# Shaping a minibinder for an anti-sigma factor antagonist

A methionine sits on a helix of our target, an anti-sigma factor antagonist from an Oscillospiraceae bacterium. Arginines lie to one side of it, with a leucine and a histidine elsewhere on the same site. Our helical, 76-residue minibinder is modelled across this mixed surface. Every structure and binding effect here is computed, and none is measured.

Target sequence: MNSDSSVEIVTQGKTVTAYLKGEIDHHNAGALRQRIDEAVTHRQPEILSLDFAGVSFMDSSGIGLVMGRYRLIENTGCQFYITNLSPHAYKVMQLAGLEKIAMLKKRKDERK

Starting binder: SKRREEYVAALVSLAEKFEEAVAANGGKSTPFVDDAYTALEIQVPRAEKDKKMSEESLETIVLIGLDLLIKFLESQ

Co-folded model of the target and the binder:
Amino acid sequence: MNSDSSVEIVTQGKTVTAYLKGEIDHHNAGALRQRIDEAVTHRQPEILSLDFAGVSFMDSSGIGLVMGRYRLIENTGCQFYITNLSPHAYKVMQLAGLEKIAMLKKRKDERK
Amino acid sequence: SKRREEYVAALVSLAEKFEEAVAANGGKSTPFVDDAYTALEIQVPRAEKDKKMSEESLETIVLIGLDLLIKFLESQ
Repeated sequence: MNSDSSVEIVTQGKTVTAYLKGEIDHHNAGALRQRIDEAVTHRQPEILSLDFAGVSFMDSSGIGLVMGRYRLIENTGCQFYITNLSPHAYKVMQLAGLEKIAMLKKRKDERK
Repeated sequence: SKRREEYVAALVSLAEKFEEAVAANGGKSTPFVDDAYTALEIQVPRAEKDKKMSEESLETIVLIGLDLLIKFLESQ
């Protein structure tokens, strides 16, 4: 059975939040990228947040997805957040050095 | 250490193989290729220049690079 993924884009003020859901792999990362990029290009936000609460699995395509969105916004002044990370995803992203390009938040940081 | 040097060399080799594989397949940009190339362009110089990067971080970056190459080849 092929796993599906989706993204829900919510814009509030100057913040674009992409709620990722399902499994992120090389079969679906391109479509997720296109949805996020369309929103960023149209809204030119001051904050871009990628929310991982609904992500059940992620491979290296997820790292590429994050780094590609950083490249898109890096010279625009837009702040970059990656939120609701499982402990494993947080560790992987931290080891991959993504805290230098985004604010990484584990799922526990949002219980307030 | 010797293991650190092995990881850095492996990552450099993976980035070179990725570039070669993309060129051999026409050099076409796809969303996956763009994001994968971006990841390698960031990580290779980081691994080469940051002498304080832990072996655990280096191993993780190498595994990510390997998986990106495999995913590209599977998509051809």

Each trial makes one or two swaps in the parent, the best binder so far, and is judged against it. We begin with the starting binder as parent.

## Thr38 to Glu and Ala39 to Pro

Problem: In the binder's second helix, Thr38 rests against target Arg71 and Ala39 against target Met67. For predicted binding, is swapping in Glu and Pro a gain, a loss or a wash?

Solution: A loss, with no reliable bound arrangement. Proline lacks the backbone NH that a helix needs, which makes it a suspect, but this pair cannot apportion blame.

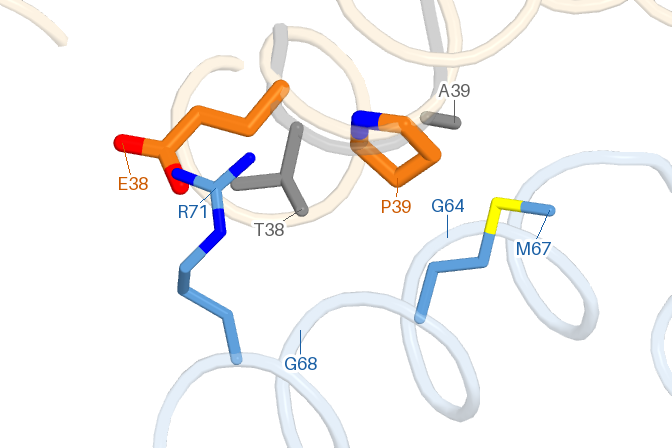
Thr38 to Glu and Ala39 to Pro, laid onto the parent's pose near target Met67 and Arg71, with old side chains gray, new ones orange and target residues blue. In every panel, a dashed line is a polar contact in that particular model; the text follows the consensus of the predictions, so the two can differ.

## Thr60 to Leu and Ile64 to Asn

Problem: In the binder's third helix, Thr60 touches target Leu95 and Ile64 touches target Ile63. Could Leu at 60 and Asn at 64 weaken the interaction?

Solution: Yes, the prediction is weaker, and the binder's placement becomes uncertain. A polar amide is plausibly a poor partner for the oily Ile63, though either swap could be responsible.

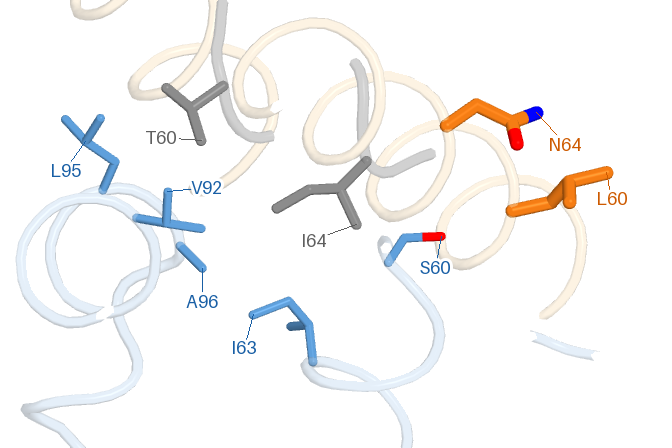
Thr60 to Leu and Ile64 to Asn, near target Ile63 and Leu95.

## Phe32 to Leu and Lys71 to Ser

Problem: Binder Phe32, in the second helix, and Lys71, in the third, both lean on target His26. Lys71 also forms a salt bridge with target Asp59. What would you expect from Leu at 32 and Ser at 71?

Solution: Probably weaker binding. No trustworthy pose emerges. Losing an aromatic ring and a positive charge together may leave these target loop residues poorly partnered.

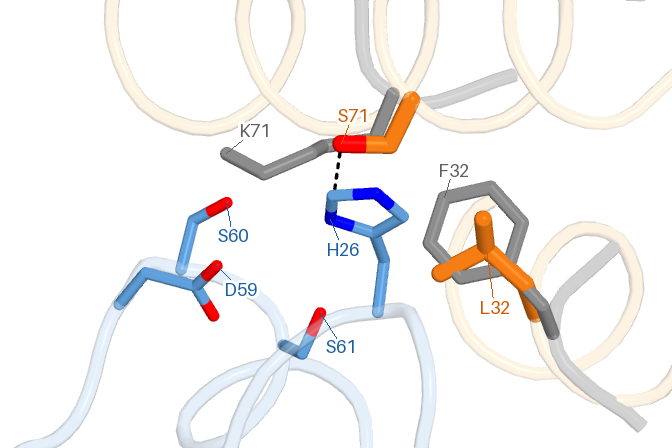
Phe32 to Leu and Lys71 to Ser, near target His26 and Asp59.

## Glu56 to Leu

Problem: Glu56, early in the binder's third helix, lies against target Leu95. Is leucine here a predicted gain, loss or wash?

Solution: A loss, and the model cannot place the binder with confidence. Pairing leucines sounds attractive, but glutamate may already supply enough carbon contact while its charged tip stays in water.

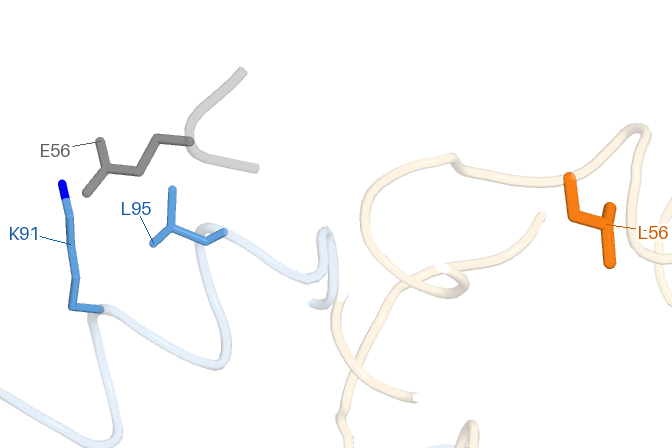
Glu56 to Leu, laid onto the parent's pose near target Lys91 and Leu95.

## Phe32 to Val

Problem: We return to binder Phe32 and its contact with target His26. Could valine, on its own, weaken the interaction?

Solution: Yes, it is predicted to, leaving no dependable pose. Valine is hydrophobic but short, and probably cannot replace the broad face that a ring offers histidine.

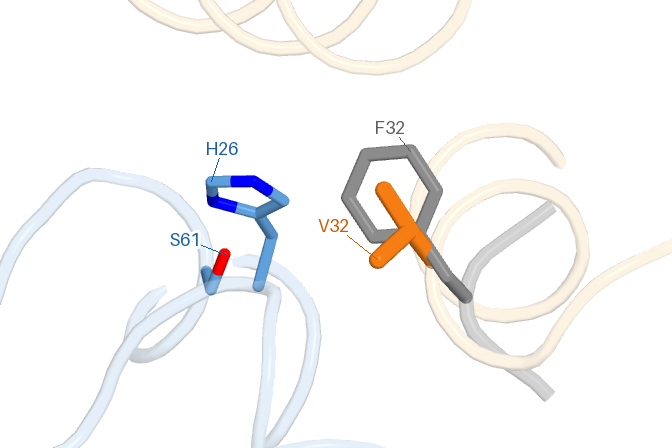
Phe32 to Val, near target His26 and Ser61.

## Thr38 to Glu

Problem: Binder Thr38 touches target Arg71. What do you expect glutamate to do when Ala39 is left alone?

Solution: Probably weaken binding, again without a settled pose. So proline is not needed for a loss here. An opposite charge nearby does not guarantee a salt bridge, and this spot may simply suit a compact side chain.

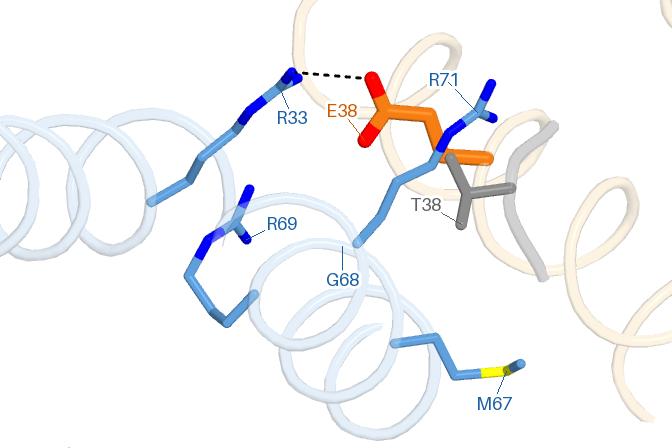
Thr38 to Glu, near target Met67, Gly68 and Arg71.

## Glu74 to Phe

Problem: Glu74, near the end of the binder's third helix, only grazes target His26. With phenylalanine, should we predict a gain, a loss or a wash?

Solution: A loss, and the bound position is now doubtful. So faint an original contact does not explain the result.

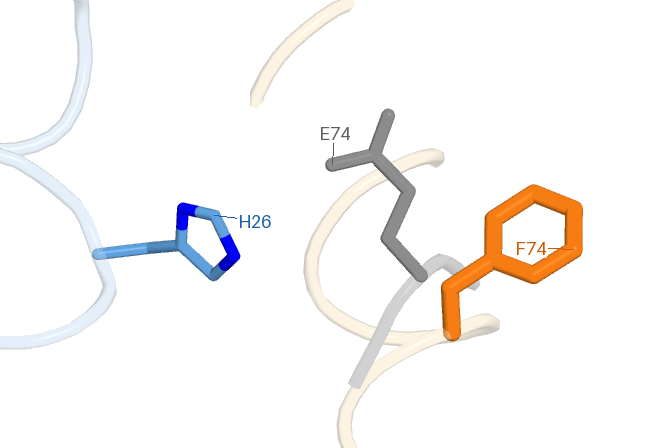
Glu74 to Phe, near target His26.

## Phe32 to Arg

Problem: Arginine offers length and a flat, charged tip. Could putting it in place of binder Phe32, against target His26, weaken the interaction?

Solution: Yes, binding is expected to weaken, and no convincing complex forms. Val, Arg and Leu (the last only in a pair) all fare worse, which suggests that the aromatic ring itself matters.

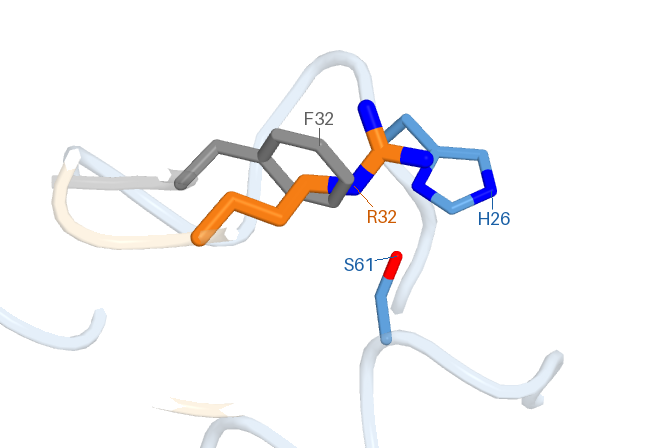
Phe32 to Arg, near target His26 and Ser61.

## Thr60 to Ile

Problem: Binder Thr60 sits against target Leu95. What, if anything, would you expect isoleucine to change?

Solution: Probably nothing in binding strength, and Thr60 stays. Isoleucine keeps the Leu95 contact and shares threonine's branching near the backbone, so the hydroxyl seems dispensable. This makes Asn64 the likelier culprit in the earlier pair, without clearing Leu60.

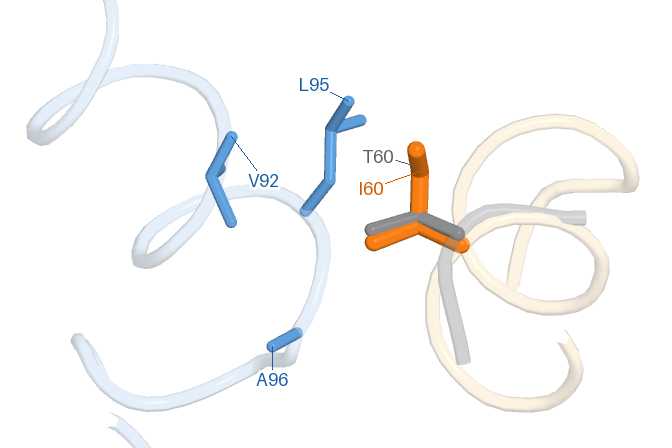
Thr60 to Ile, near target Val92, Leu95 and Ala96.

## Glu56 to Met

Problem: Now flexible methionine replaces binder Glu56 beside target Leu95. Is the prediction a gain, a loss or a wash?

Solution: A loss, with the pose unresolved. Both hydrophobic replacements do worse, so the acid may be useful, perhaps through loose attraction to nearby target Lys91. The parent shows no salt bridge there, so this remains a guess.

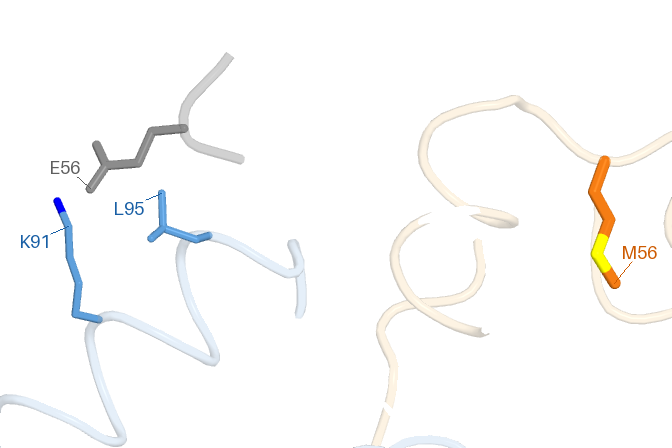
Glu56 to Met, laid onto the parent's pose near target Lys91 and Leu95.

## Glu41 to Ala

Problem: Glu41, in the binder's second helix, forms a salt bridge with target Arg71. Could alanine weaken the interaction?

Solution: Unlikely; predicted binding stays similar, and the parent stands. Ala41 hardly reaches the arginine, while binder Lys71 adds close contact with target Asp59. The lost bridge may be worth little because water competes for both charges.

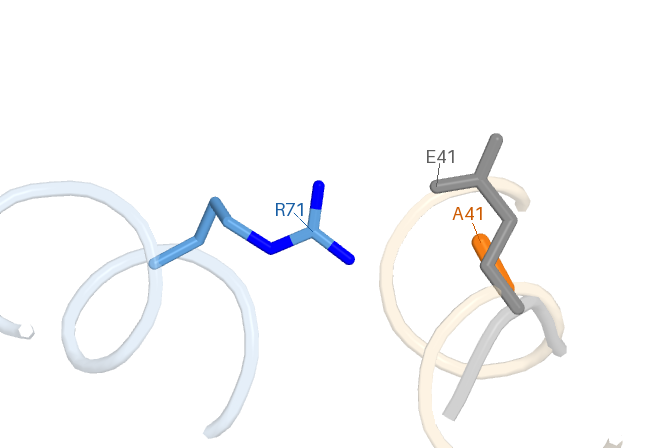
Glu41 to Ala, near target Arg71.

## Gly65 to Ala

Problem: Gly65, in the binder's third helix, has no lasting contact with the target. What would you expect of alanine here?

Solution: Probably stronger binding, and this variant becomes the parent. Ala65 makes no lasting contact either, so the interface offers no explanation. Alanine favors helices more than glycine does and may steady the one that carries binder Ile64 and Leu68.

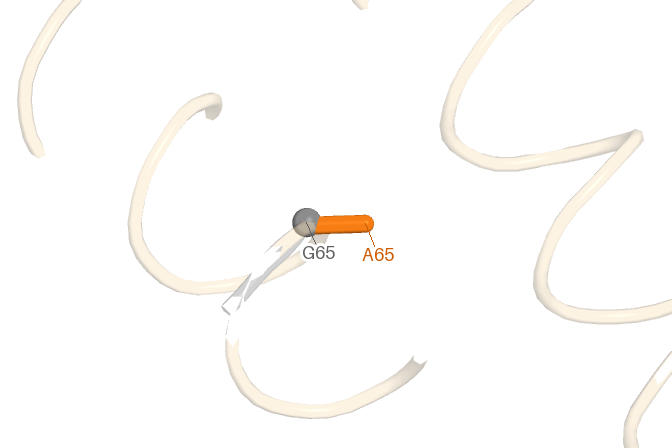
Gly65 to Ala, with no target residue close enough to be drawn.

## Arg46 to Gly and Lys71 to Ser

Problem: Arg46, late in the binder's second helix, hydrogen-bonds to the backbone of target Ala96. Binder Lys71 meets target His26 and Asp59. Are Gly at 46 and Ser at 71 a predicted gain, loss or wash?

Solution: A large loss, with no credible pose. Glycine removes a side chain and may loosen the helix, while serine cannot make the salt bridge. Ser71 now appears in two losing pairs, but never alone, so its share is unknown.

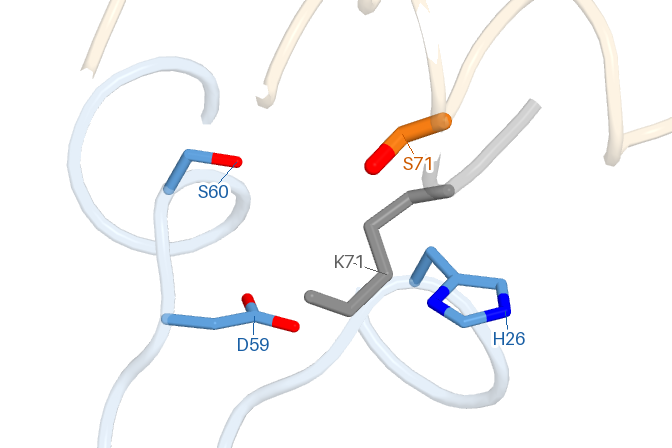
Lys71 to Ser, near target His26, Asp59 and Ser60.

## Arg46 to Met

Problem: Methionine cannot donate the hydrogen bond that binder Arg46 gives the backbone of target Ala96. Could this swap weaken the interaction?

Solution: Unlikely; predicted binding is much stronger, and we have a new parent. Met46 settles against target Gly97 and Lys100, and binder Ile61 now touches target Ala96. A long, neutral side chain probably suits this spot because it fills space, as glycine cannot, without bringing a positive charge near the lysine.

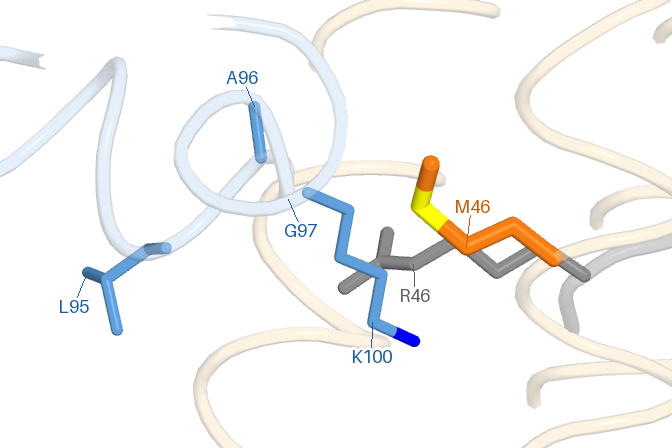
Arg46 to Met, near target Ala96, Gly97 and Lys100.

## Ala36 to Ser and Gln43 to Leu

Problem: In the binder's second helix, Ala36 has no persistent target contact. Gln43 lies on target Met67 and hydrogen-bonds to the backbone of target Ala96. What would you expect from Ser at 36 and Leu at 43?

Solution: Probably stronger binding, and both swaps join the parent. Ser36 still has no regular partner, while Leu43 keeps the Met67 contact and gives up the hydrogen bond. Binder Leu68 gains a backbone hydrogen bond with target Ser60, and binder Lys71 now rests against target Asp59. A better hydrophobic match to methionine is a plausible reason, but neither swap is tested alone.

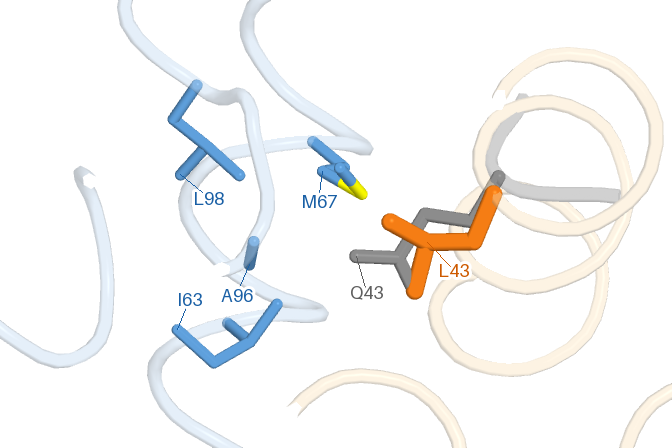
Gln43 to Leu, near target Ile63, Met67 and Ala96.

## Ile42 to Leu

Problem: Ile42, in the binder's second helix, touches target Met67 and Tyr70. Is its isomer leucine a predicted gain, loss or wash?

Solution: A wash, so Ile42 stays. Leucine keeps both contacts, although binder Thr38 loses touch with target Met67. This patch seems to accept either hydrophobic shape.

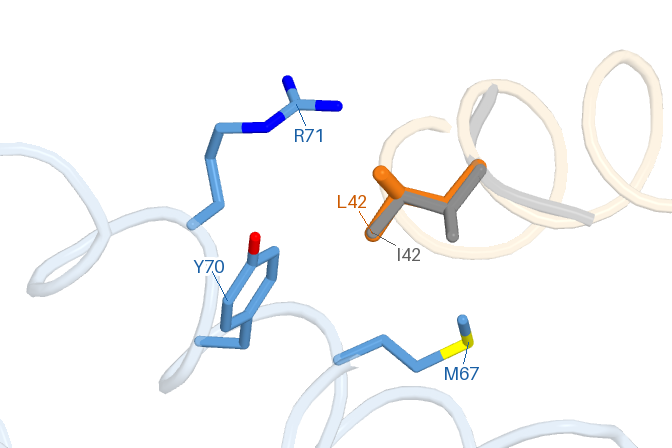
Ile42 to Leu, near target Met67 and Tyr70.

## What this target wants

The best design carries Ala36 to Ser, Gln43 to Leu, Arg46 to Met and Gly65 to Ala. Its predicted binding is far better than that of the starting binder, and its interface is modelled with confidence.

Final binder: SKRREEYVAALVSLAEKFEEAVAANGGKSTPFVDDSYTALEILVPMAEKDKKMSEESLETIVLIALDLLIKFLESQ

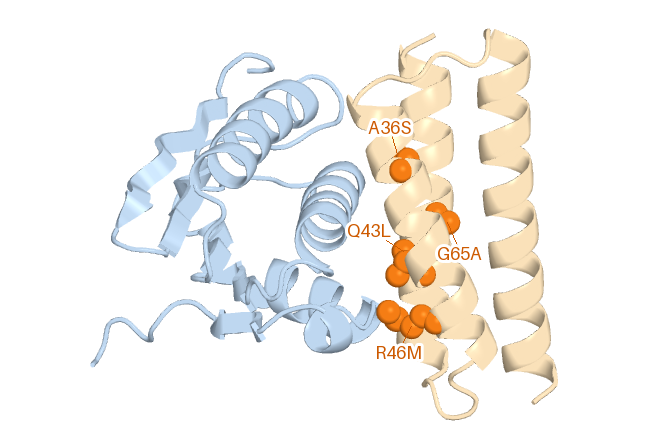
The final complex, with the target pale blue, the binder pale orange and side chains that differ from the start as orange spheres.

The predictions favor a largely hydrophobic center. Binder Thr38, Ala39, Ile42 and Leu43 gather around target Met67, with Leu also tolerated at 42. Binder Ile64 meets target Ile63, binder Ile61 meets target Ala96, and either Thr or Ile at 60 serves target Leu95. The largest predicted gain comes from long, neutral Met46 against target Gly97 and Lys100. Away from the contacts, Ala is preferred to Gly at binder position 65.

Around that center, the predictions favor aromatic Phe32 against target His26, Glu56 beside target Leu95 and, less certainly, Lys71 by target Asp59. The model also pairs binder Asp35 with target Arg33 and Arg69, binder Asp50 with target Lys100, and binder Asp67 with target Ser60, though no trial tests these. The salt bridge from binder Glu41 appears optional.

In the binder, the predictions argue against Val or Arg at 32, Glu at 38, Leu or Met at 56 and Phe at 74. Leu32, Pro39, Gly46, Leu60, Asn64 and Ser71 appear only in losing pairs, so they call for caution while their individual effects remain unknown.